# Mutating a minibinder against the HicA toxin

The target is the HicA toxin of an Imperialibacter toxin-antitoxin system.

Target sequence: MRLLPTEHKDIMNLLKEAGLDNEILLTKKTGWVHLKHKGGVFSFHRKKVTSLESGKFIDSLEYYVGMPRKPEKVENWLEVAEQLKAWLEK

Starting binder sequence: SEQRLDEASVEADVRLDELYQLIDENQAKAKKGKKAKGSLKTLNELHANAKKMQKGMNSMSEKELKALIAINEGLIAALQ

Co-folded model of the target and the binder:
Amino acid sequence: MRLLPTEHKDIMNLLKEAGLDNEILLTKKTGWVHLKHKGGVFSFHRKKVTSLESGKFIDSLEYYVGMPRKPEKVENWLEVAEQLKAWLEK
Amino acid sequence: SEQRLDEASVEADVRLDELYQLIDENQAKAKKGKKAKGSLKTLNELHANAKKMQKGMNSMSEKELKALIAINEGLIAALQ
């Protein structure tokens, strides 16, 4: 998995605001991002979804937060970023 | 605790990701007639098994996830 430019910028800004130099682990085939902090982990997954709308194939992104064994879908990237911010402030 | 279960889940995902990468690399080599670790038949079976492992993770305990990690570390070593 490769971070999109917006995702990378937002993550780096959030880590900087928290005063952290966290390890960011990207998985290539399973498509996960894992961030370690204070002995815990925040994880998210991005999935590309193709749908047929009005006779056209439309690509969109689905985001999931939580653990690889129990991912929970969220509405968009903003929701992932908000949850990451809340997790970092714990 | 739940934190240990979460950490095992993450480590299991990482090892499974490494396994998928090695399977894909060796499948590509075998299809091109290059030297691969394992036959195409064996690599296809490993790929199917990896998908079953991934699906099964949602019901695993910490102990089961650690066992899965160890199995996948062995498979990773064999495919390098």

Every structure and effect described here is a computed prediction, with nothing measured in the laboratory.

Variant 1. The binder mutations D6Y/Y20Q are predicted to be damaging relative to the starting design, which remains the running best. In the binder's first helix, D6 rests against target M67, and Y20 covers target K29 and T30. The variant has no reliable placement on the target, so the cause is uncertain: added bulk or lost charge at position 6 could matter, as could removing the ring at 20.

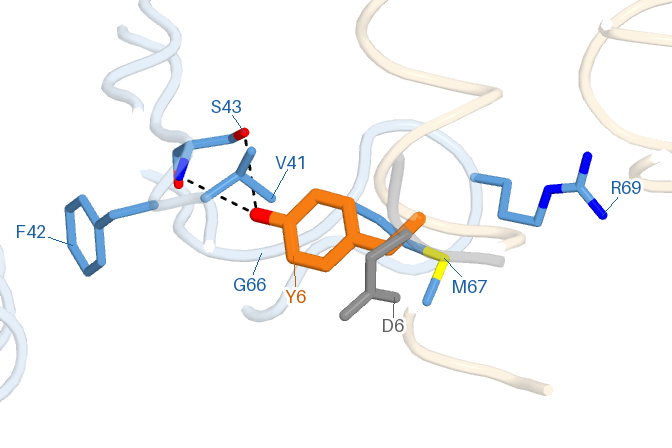
D6Y near target V41, S43, M67 and R69, with the old side chain in gray, the new one in orange and target residues in blue. The close-ups each come from a single predicted structure, whose polar contacts are dashed; the text goes by what most predictions agree on, which may be fewer bonds.

Variant 2. With S9I/D24W/Q54L, predicted affinity falls sharply. Binder S9 originally hydrogen-bonds to the backbone of target R69, D24 forms a salt bridge with target K29, and Q54, in the second helix, grazes target T30. No dependable complex emerges. The hydrophobic replacements cannot reproduce the serine hydroxyl or the aspartate charge, which plausibly explains the loss.

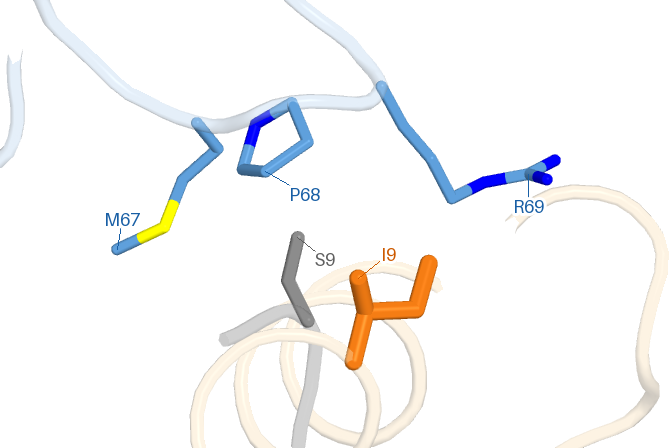
S9I beside target M67, P68 and R69.

Variant 3. L5A/V14Q is computed to be favorable and becomes the running best. In the first helix, alanine keeps the contact that leucine makes with target R69, while Q14 settles against target H34, which valine only brushes. Binder E2 gains a salt bridge with target R69, although Q3 and D17 lose hydrogen bonds to the target backbone at G39 and K28, respectively. A shorter residue at 5 may let the arginine reach nearby acids, but neither mutation is tested alone.

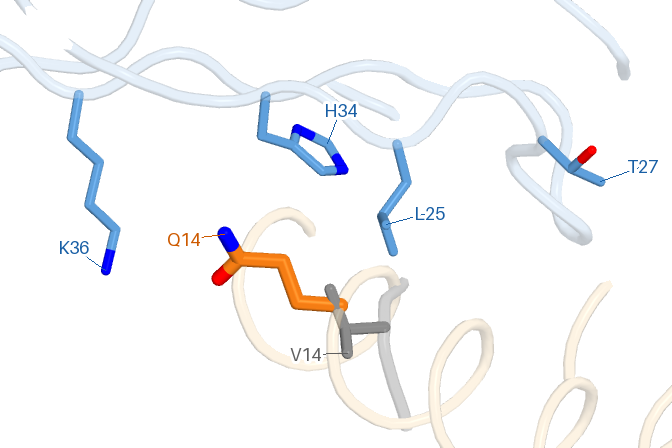
V14Q with target L25, T27, H34 and K36.

Variant 4. S9Y/D13Q is predicted to be severely damaging. In the running best, D13 sits midway along the first helix, hydrogen-bonding to target T30 and H34 and lying against target W32 and P68. Q13 instead touches only target T27, Y9 gives up serine's hydrogen bond to target R69, and the binder shifts position. A short carboxylate probably fits this polar site better than a longer, neutral amide, though the tyrosine may also displace the helix.

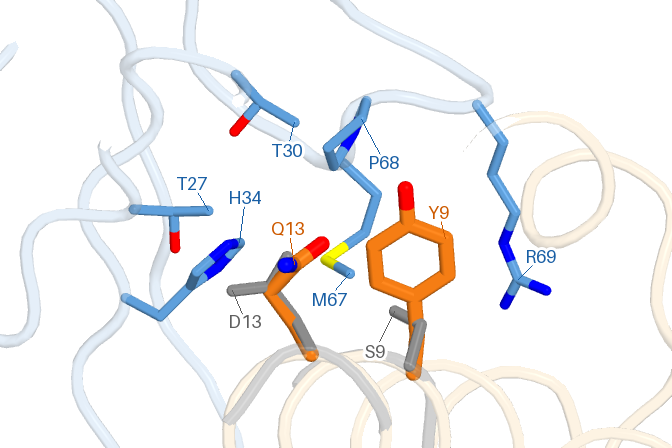
D13Q and S9Y near target T27, T30, H34 and P68, with the old binder laid onto the new pose.

Variant 5. Predicted affinity drops steeply with S9Y/D13V/Q21W. Binder V13 touches target T27 and H34, but its side chain cannot make aspartate's hydrogen bonds. Y9 leans on target P68 and R69, and W21 meets target K28 in place of K29. The binder again moves, and its E2 loses the salt bridge to target R69. The new nonpolar contacts apparently do not repay the lost polar ones.

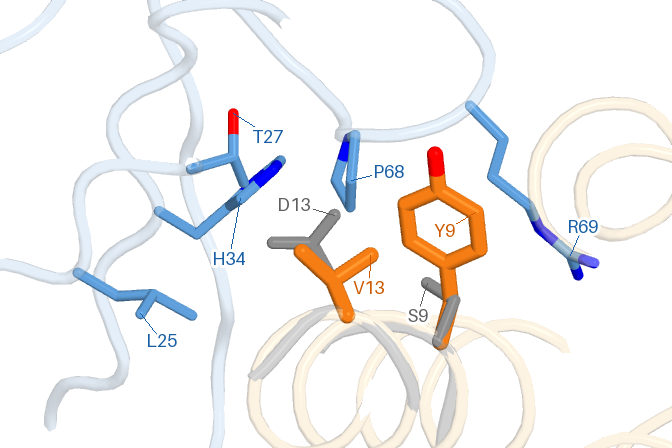
D13V and S9Y near target T27, H34, P68 and R69, with the old binder superimposed on the new pose.

Variant 6. D6N/S9W/Q14V is computed to be unfavorable. Binder N6 still touches target M67 but lacks the charge for aspartate's salt bridge with target R69. W9 spreads over target W32, P68 and R69 without serine's hydrogen bond, and V14 only skims target H34. Binder E2 and A5 also let go of R69, suggesting that a looser hold on this arginine contributes to the decline.

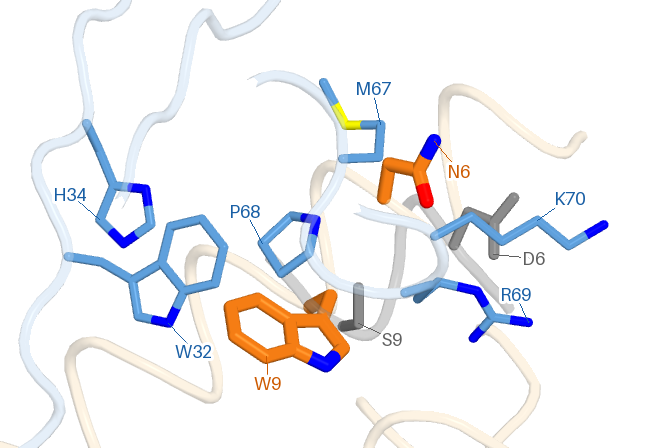
S9W and D6N among target W32, M67, P68 and R69.

Variant 7. With Q21M/S59G, predicted affinity rises, and both mutations join the running best. M21 lies against target K29 as glutamine does, perhaps better matching the lysine's hydrocarbon stem. In the loop after the binder's second helix, G59 makes a backbone-to-backbone hydrogen bond with target R69, replacing one from binder M60. Binder M57 and L65 also reach target P68 and R69, respectively. Glycine's flexibility may let the loop settle closer, though the two mutations cannot be credited separately.

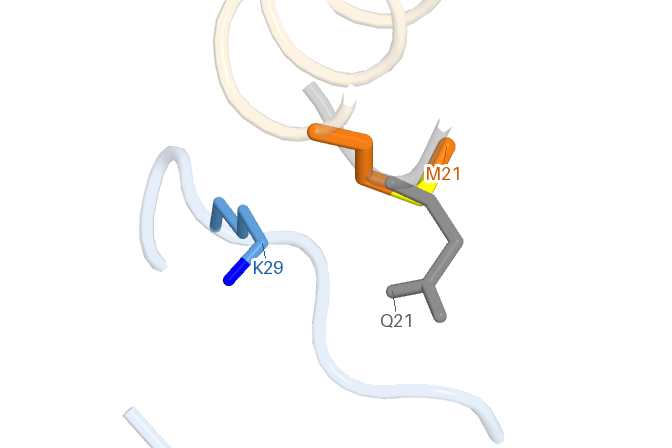
Q21M next to target K29.

Variant 8. E2T/D13L/M21V is predicted to be highly damaging. These first-helix mutations remove the acid that pairs with target R69, the carboxylate that hydrogen-bonds to target T30 and H34, and the methionine beside target K29. The variant cannot be placed with confidence. Leucine resembles aspartate in shape but has a nonpolar tip, so lost hydrogen bonding is a likely contributor.

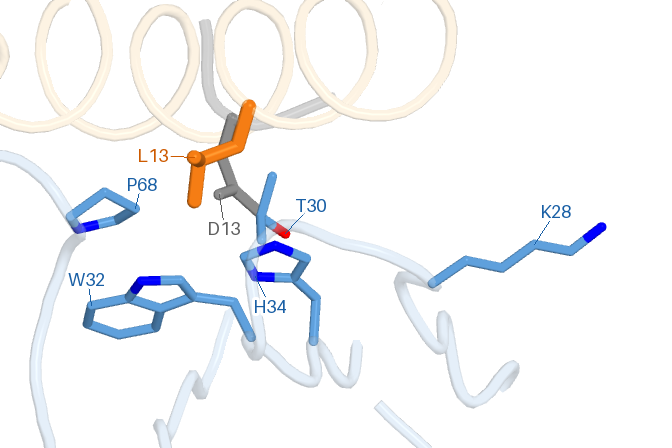
D13L with target T30, W32, H34 and P68.

Variant 9. For A5E/M21W/M60E, the computed effect is strongly unfavorable. Beforehand, binder A5 touches target R69, loop residue M60 grazes that same arginine, and M21 rests on target K29. Adding acids near an arginine might seem attractive, yet no trustworthy binding arrangement results, and the contacts do not reveal which mutation is responsible.

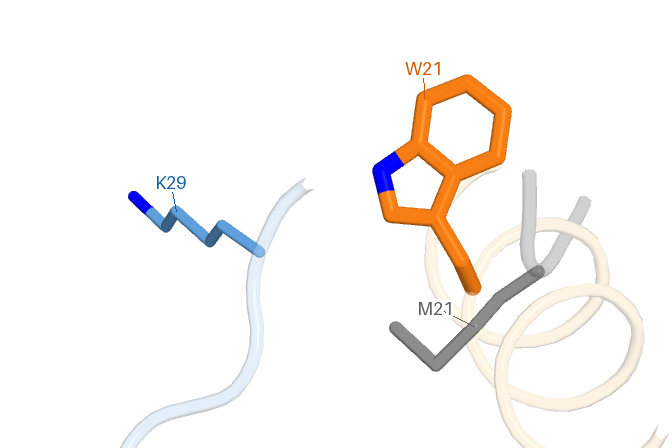
M21W beside target K29.

Variant 10. Q14V/Y20A/N49L is predicted to be advantageous and is carried forward as the running best. Position 14 returns to valine, remaining at the fringe of the interface. A20 keeps contact with target K29 but leaves target T30, and binder M21 now reaches target K28 as well. Position 49, in the second helix, has no lasting target contact before or after. These small shifts do not clearly explain the gain; the tendency of alanine and leucine to form helices may help.

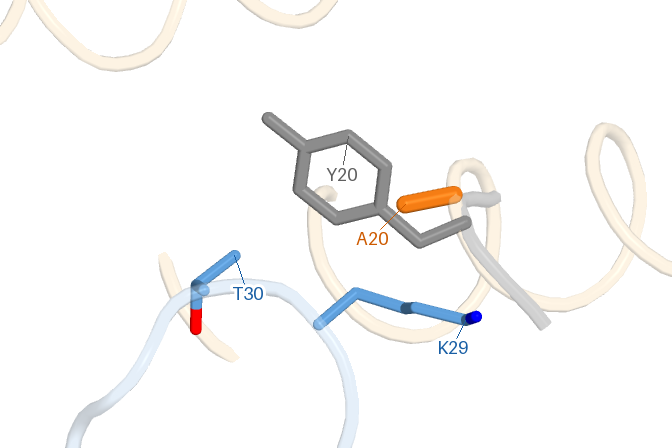
Y20A with target K29 and T30.

Variant 11. Predicted affinity falls greatly with L16F/M21R/D24E. In the running best, L16 touches target T30, M21 lies across target K28 and K29, and D24 pairs with the charge of K29. The variant's placement is unreliable. Arginine may be repelled by the lysines, while the larger phenylalanine and longer glutamate may fit poorly against this target loop.

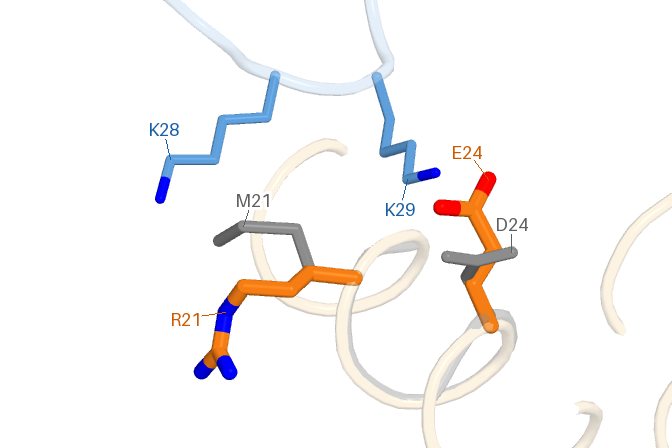
D24E and M21R near target K28 and K29, with the variant laid onto the earlier design's pose.

Variant 12. S9E/D24V is computed to be very unfavorable. Binder S9 is by now tucked against target P68 and R69, where glutamate may need more room than is available. Valine at 24 cannot form the salt bridge with target K29. Either change could explain why no convincing complex is found.

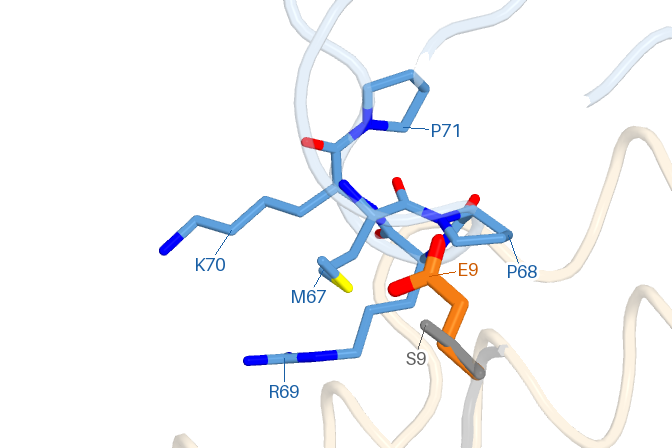
S9E beside target M67 through P71, with the variant superimposed on the earlier design's pose.

Variant 13. E2S/Q54M/L65M brings a large fall in predicted affinity. Binder S2 loses glutamate's salt bridges to target R69 and K70. M54 touches target K29 and T30 but lacks glutamine's hydrogen bond to the T30 backbone, while M65, in the third helix, preserves contact with target R69. Since packing largely survives, the missing polar interactions are the likelier cause.

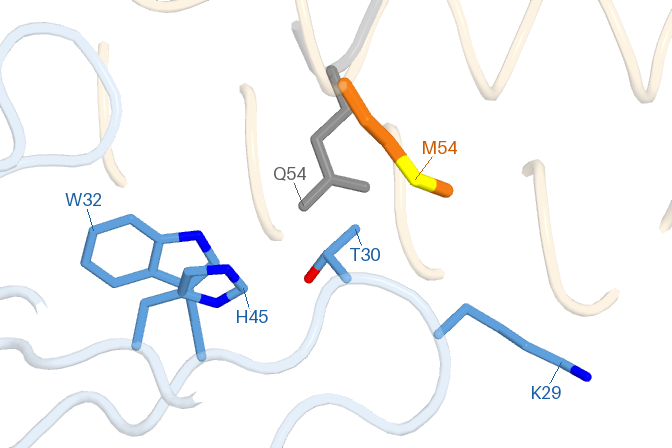
Q54M among target K29, T30, W32 and H45.

Variant 14. D6N/D13G/N58T is predicted to be deeply damaging. It neutralizes binder D6, a salt-bridge partner of target R69, and deletes the D13 side chain that bonds to target T30 and H34. It also alters loop residue N58, which lightly touches target P68 through P71. The new contacts cannot be established, but lost polar anchors and a helix loosened by glycine are both reasonable explanations.

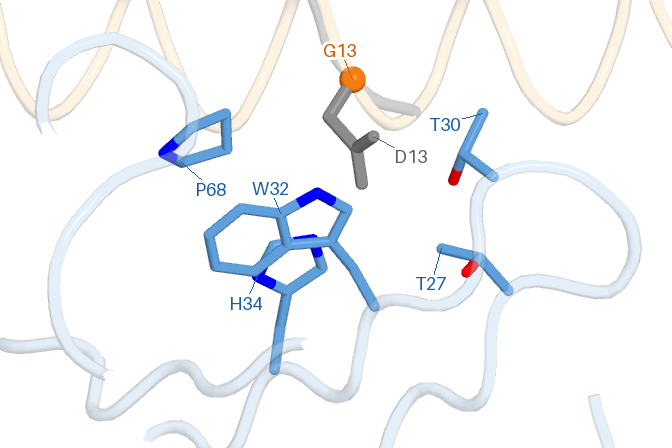
D13G near target T30, W32, H34 and P68, with the variant overlaid on the earlier design's pose.

Variant 15. The computed effect of A5S/S9W/Q54E is heavily unfavorable. Binder S5 retains only a glancing contact with target R69, and W9 lies on target M67 and P68, leaving the arginine. E54 loses the hydrogen bond to the backbone of target T30, possibly because a carboxylate cannot donate one as an amide can. Binder E2 also loses its bridge to R69, and D13 its contact with P68, consistent with crowding by tryptophan.

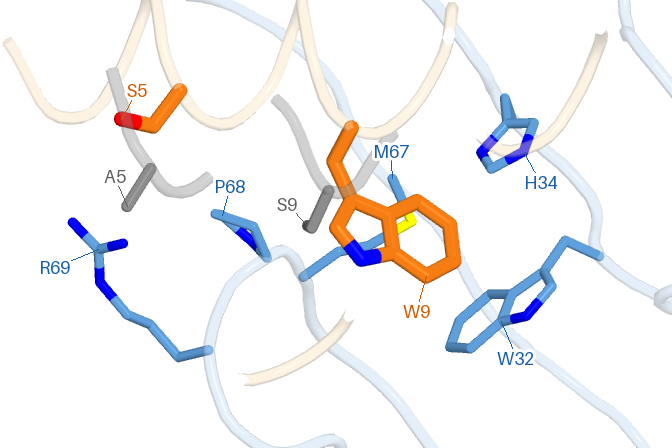
S9W and A5S with target W32, M67, P68 and R69.

Variant 16. With A5L/N58S, predicted affinity falls markedly. The restored L5 touches target R69 just as alanine does, and S58 skims target P68 and R69 but no longer K70 or P71. Binder E2 loses its salt bridge with target K70. Such modest differences do not readily account for so large an effect.

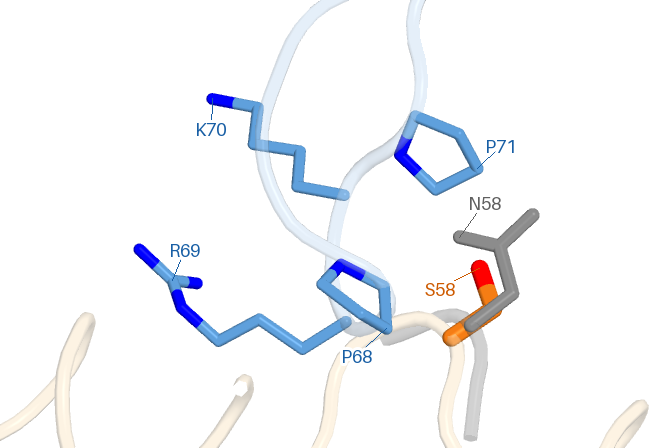
N58S near target P68, R69, K70 and P71.

Variant 17. A20L/D24G/N58D is predicted to be severely damaging. Binder positions 20 and 24 both lose touch with target K29, and the salt bridge from 24 disappears. D58 only brushes target P68 and R69, forming no compensating ion pair. Release of K29 from this end of the first helix probably contributes, and glycine may also weaken the helix.

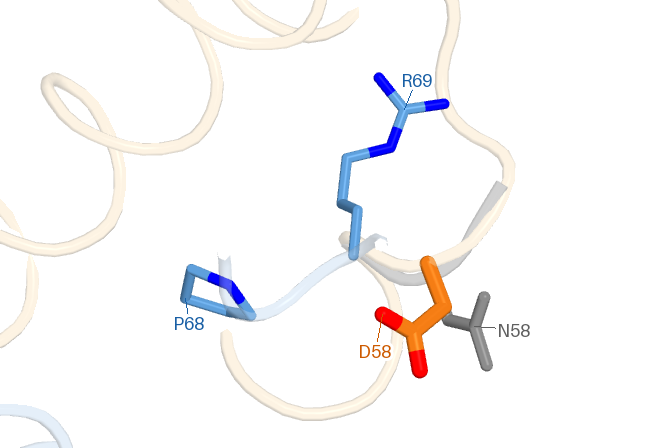
N58D beside target P68 and R69, with the old binder laid onto the new pose.

Variant 18. S9V/N58S/G59D is computed to be strongly unfavorable. All three original binder residues lie near target R69, with G59 bonding to it backbone to backbone. No well-defined complex results. Branched valine may crowd the target loop, and aspartate may resist a backbone shape that glycine adopts easily.

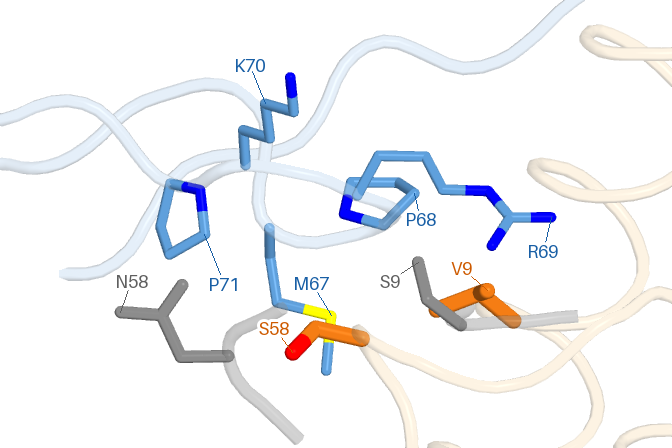
S9V and N58S with target M67 through P71.

Variant 19. Predicted affinity drops sharply with D6I/M21E/G59Y. Binder E21 gains a salt bridge with target K28, and I6 lies against target V41 and M67. However, target R69 loses its salt bridges from binder positions 2 and 6, and its backbone hydrogen bond passes from binder position 59 back to M60. The disruption around the arginine appears to outweigh the new ion pair.

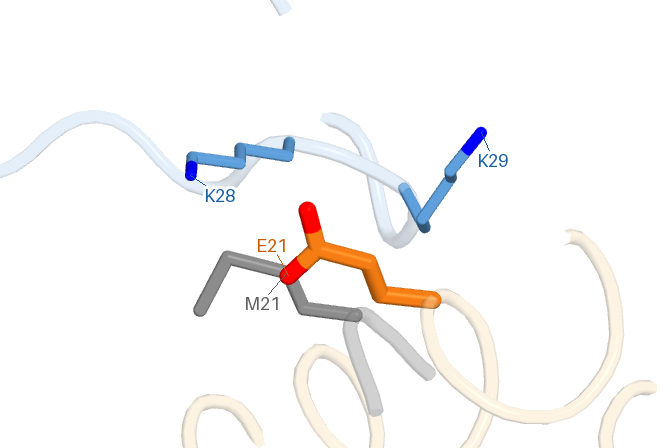
M21E next to target K28 and K29.

The best design overall is variant 10, which differs from the start by L5A/Y20A/Q21M/N49L/S59G. Its interface is modelled with confidence and is computed to be far more favorable than that of the starting design.

Final binder sequence: SEQRADEASVEADVRLDELAMLIDENQAKAKKGKKAKGSLKTLNELHALAKKMQKGMNGMSEKELKALIAINEGLIAALQ

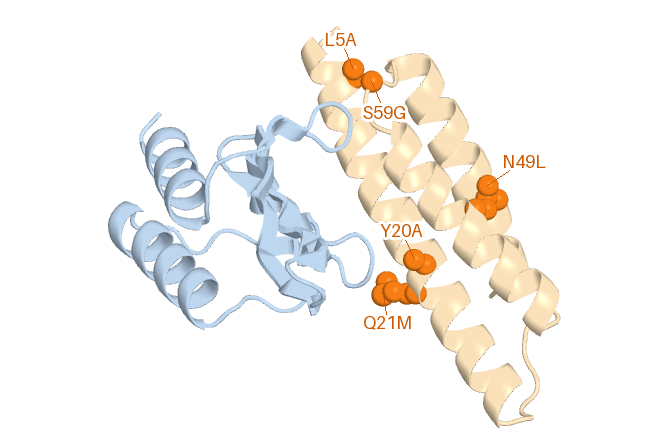
The whole final complex, with the target in pale blue, the binder in pale orange and side chains that differ from the start as orange spheres.

The predictions favor a binder whose first helix presents acids to two basic target loops, T27 to T30 and M67 to K70. Binder D13 hydrogen-bonds to target T30 and H34, E2 and D6 pair with target R69, and D24 pairs with target K29. Binder D17, never mutated, holds the target backbone from K28 to T30. Beyond that helix, the amide of Q54 bonds to the backbone of target T30, while hydrophobic M57 and L65 rest on target P68 and R69.

Around these anchors, the predictions favor small binder residues at A5, S9, A20 and G59, a flexible methionine at 21, and retention of N58. They disfavor replacing D13 or D24, removing the charge at 2 or 6, and enlarging 9 or 59, even when new contacts appear. Because every variant combines mutations, these preferences are inferences from recurring patterns rather than isolated effects.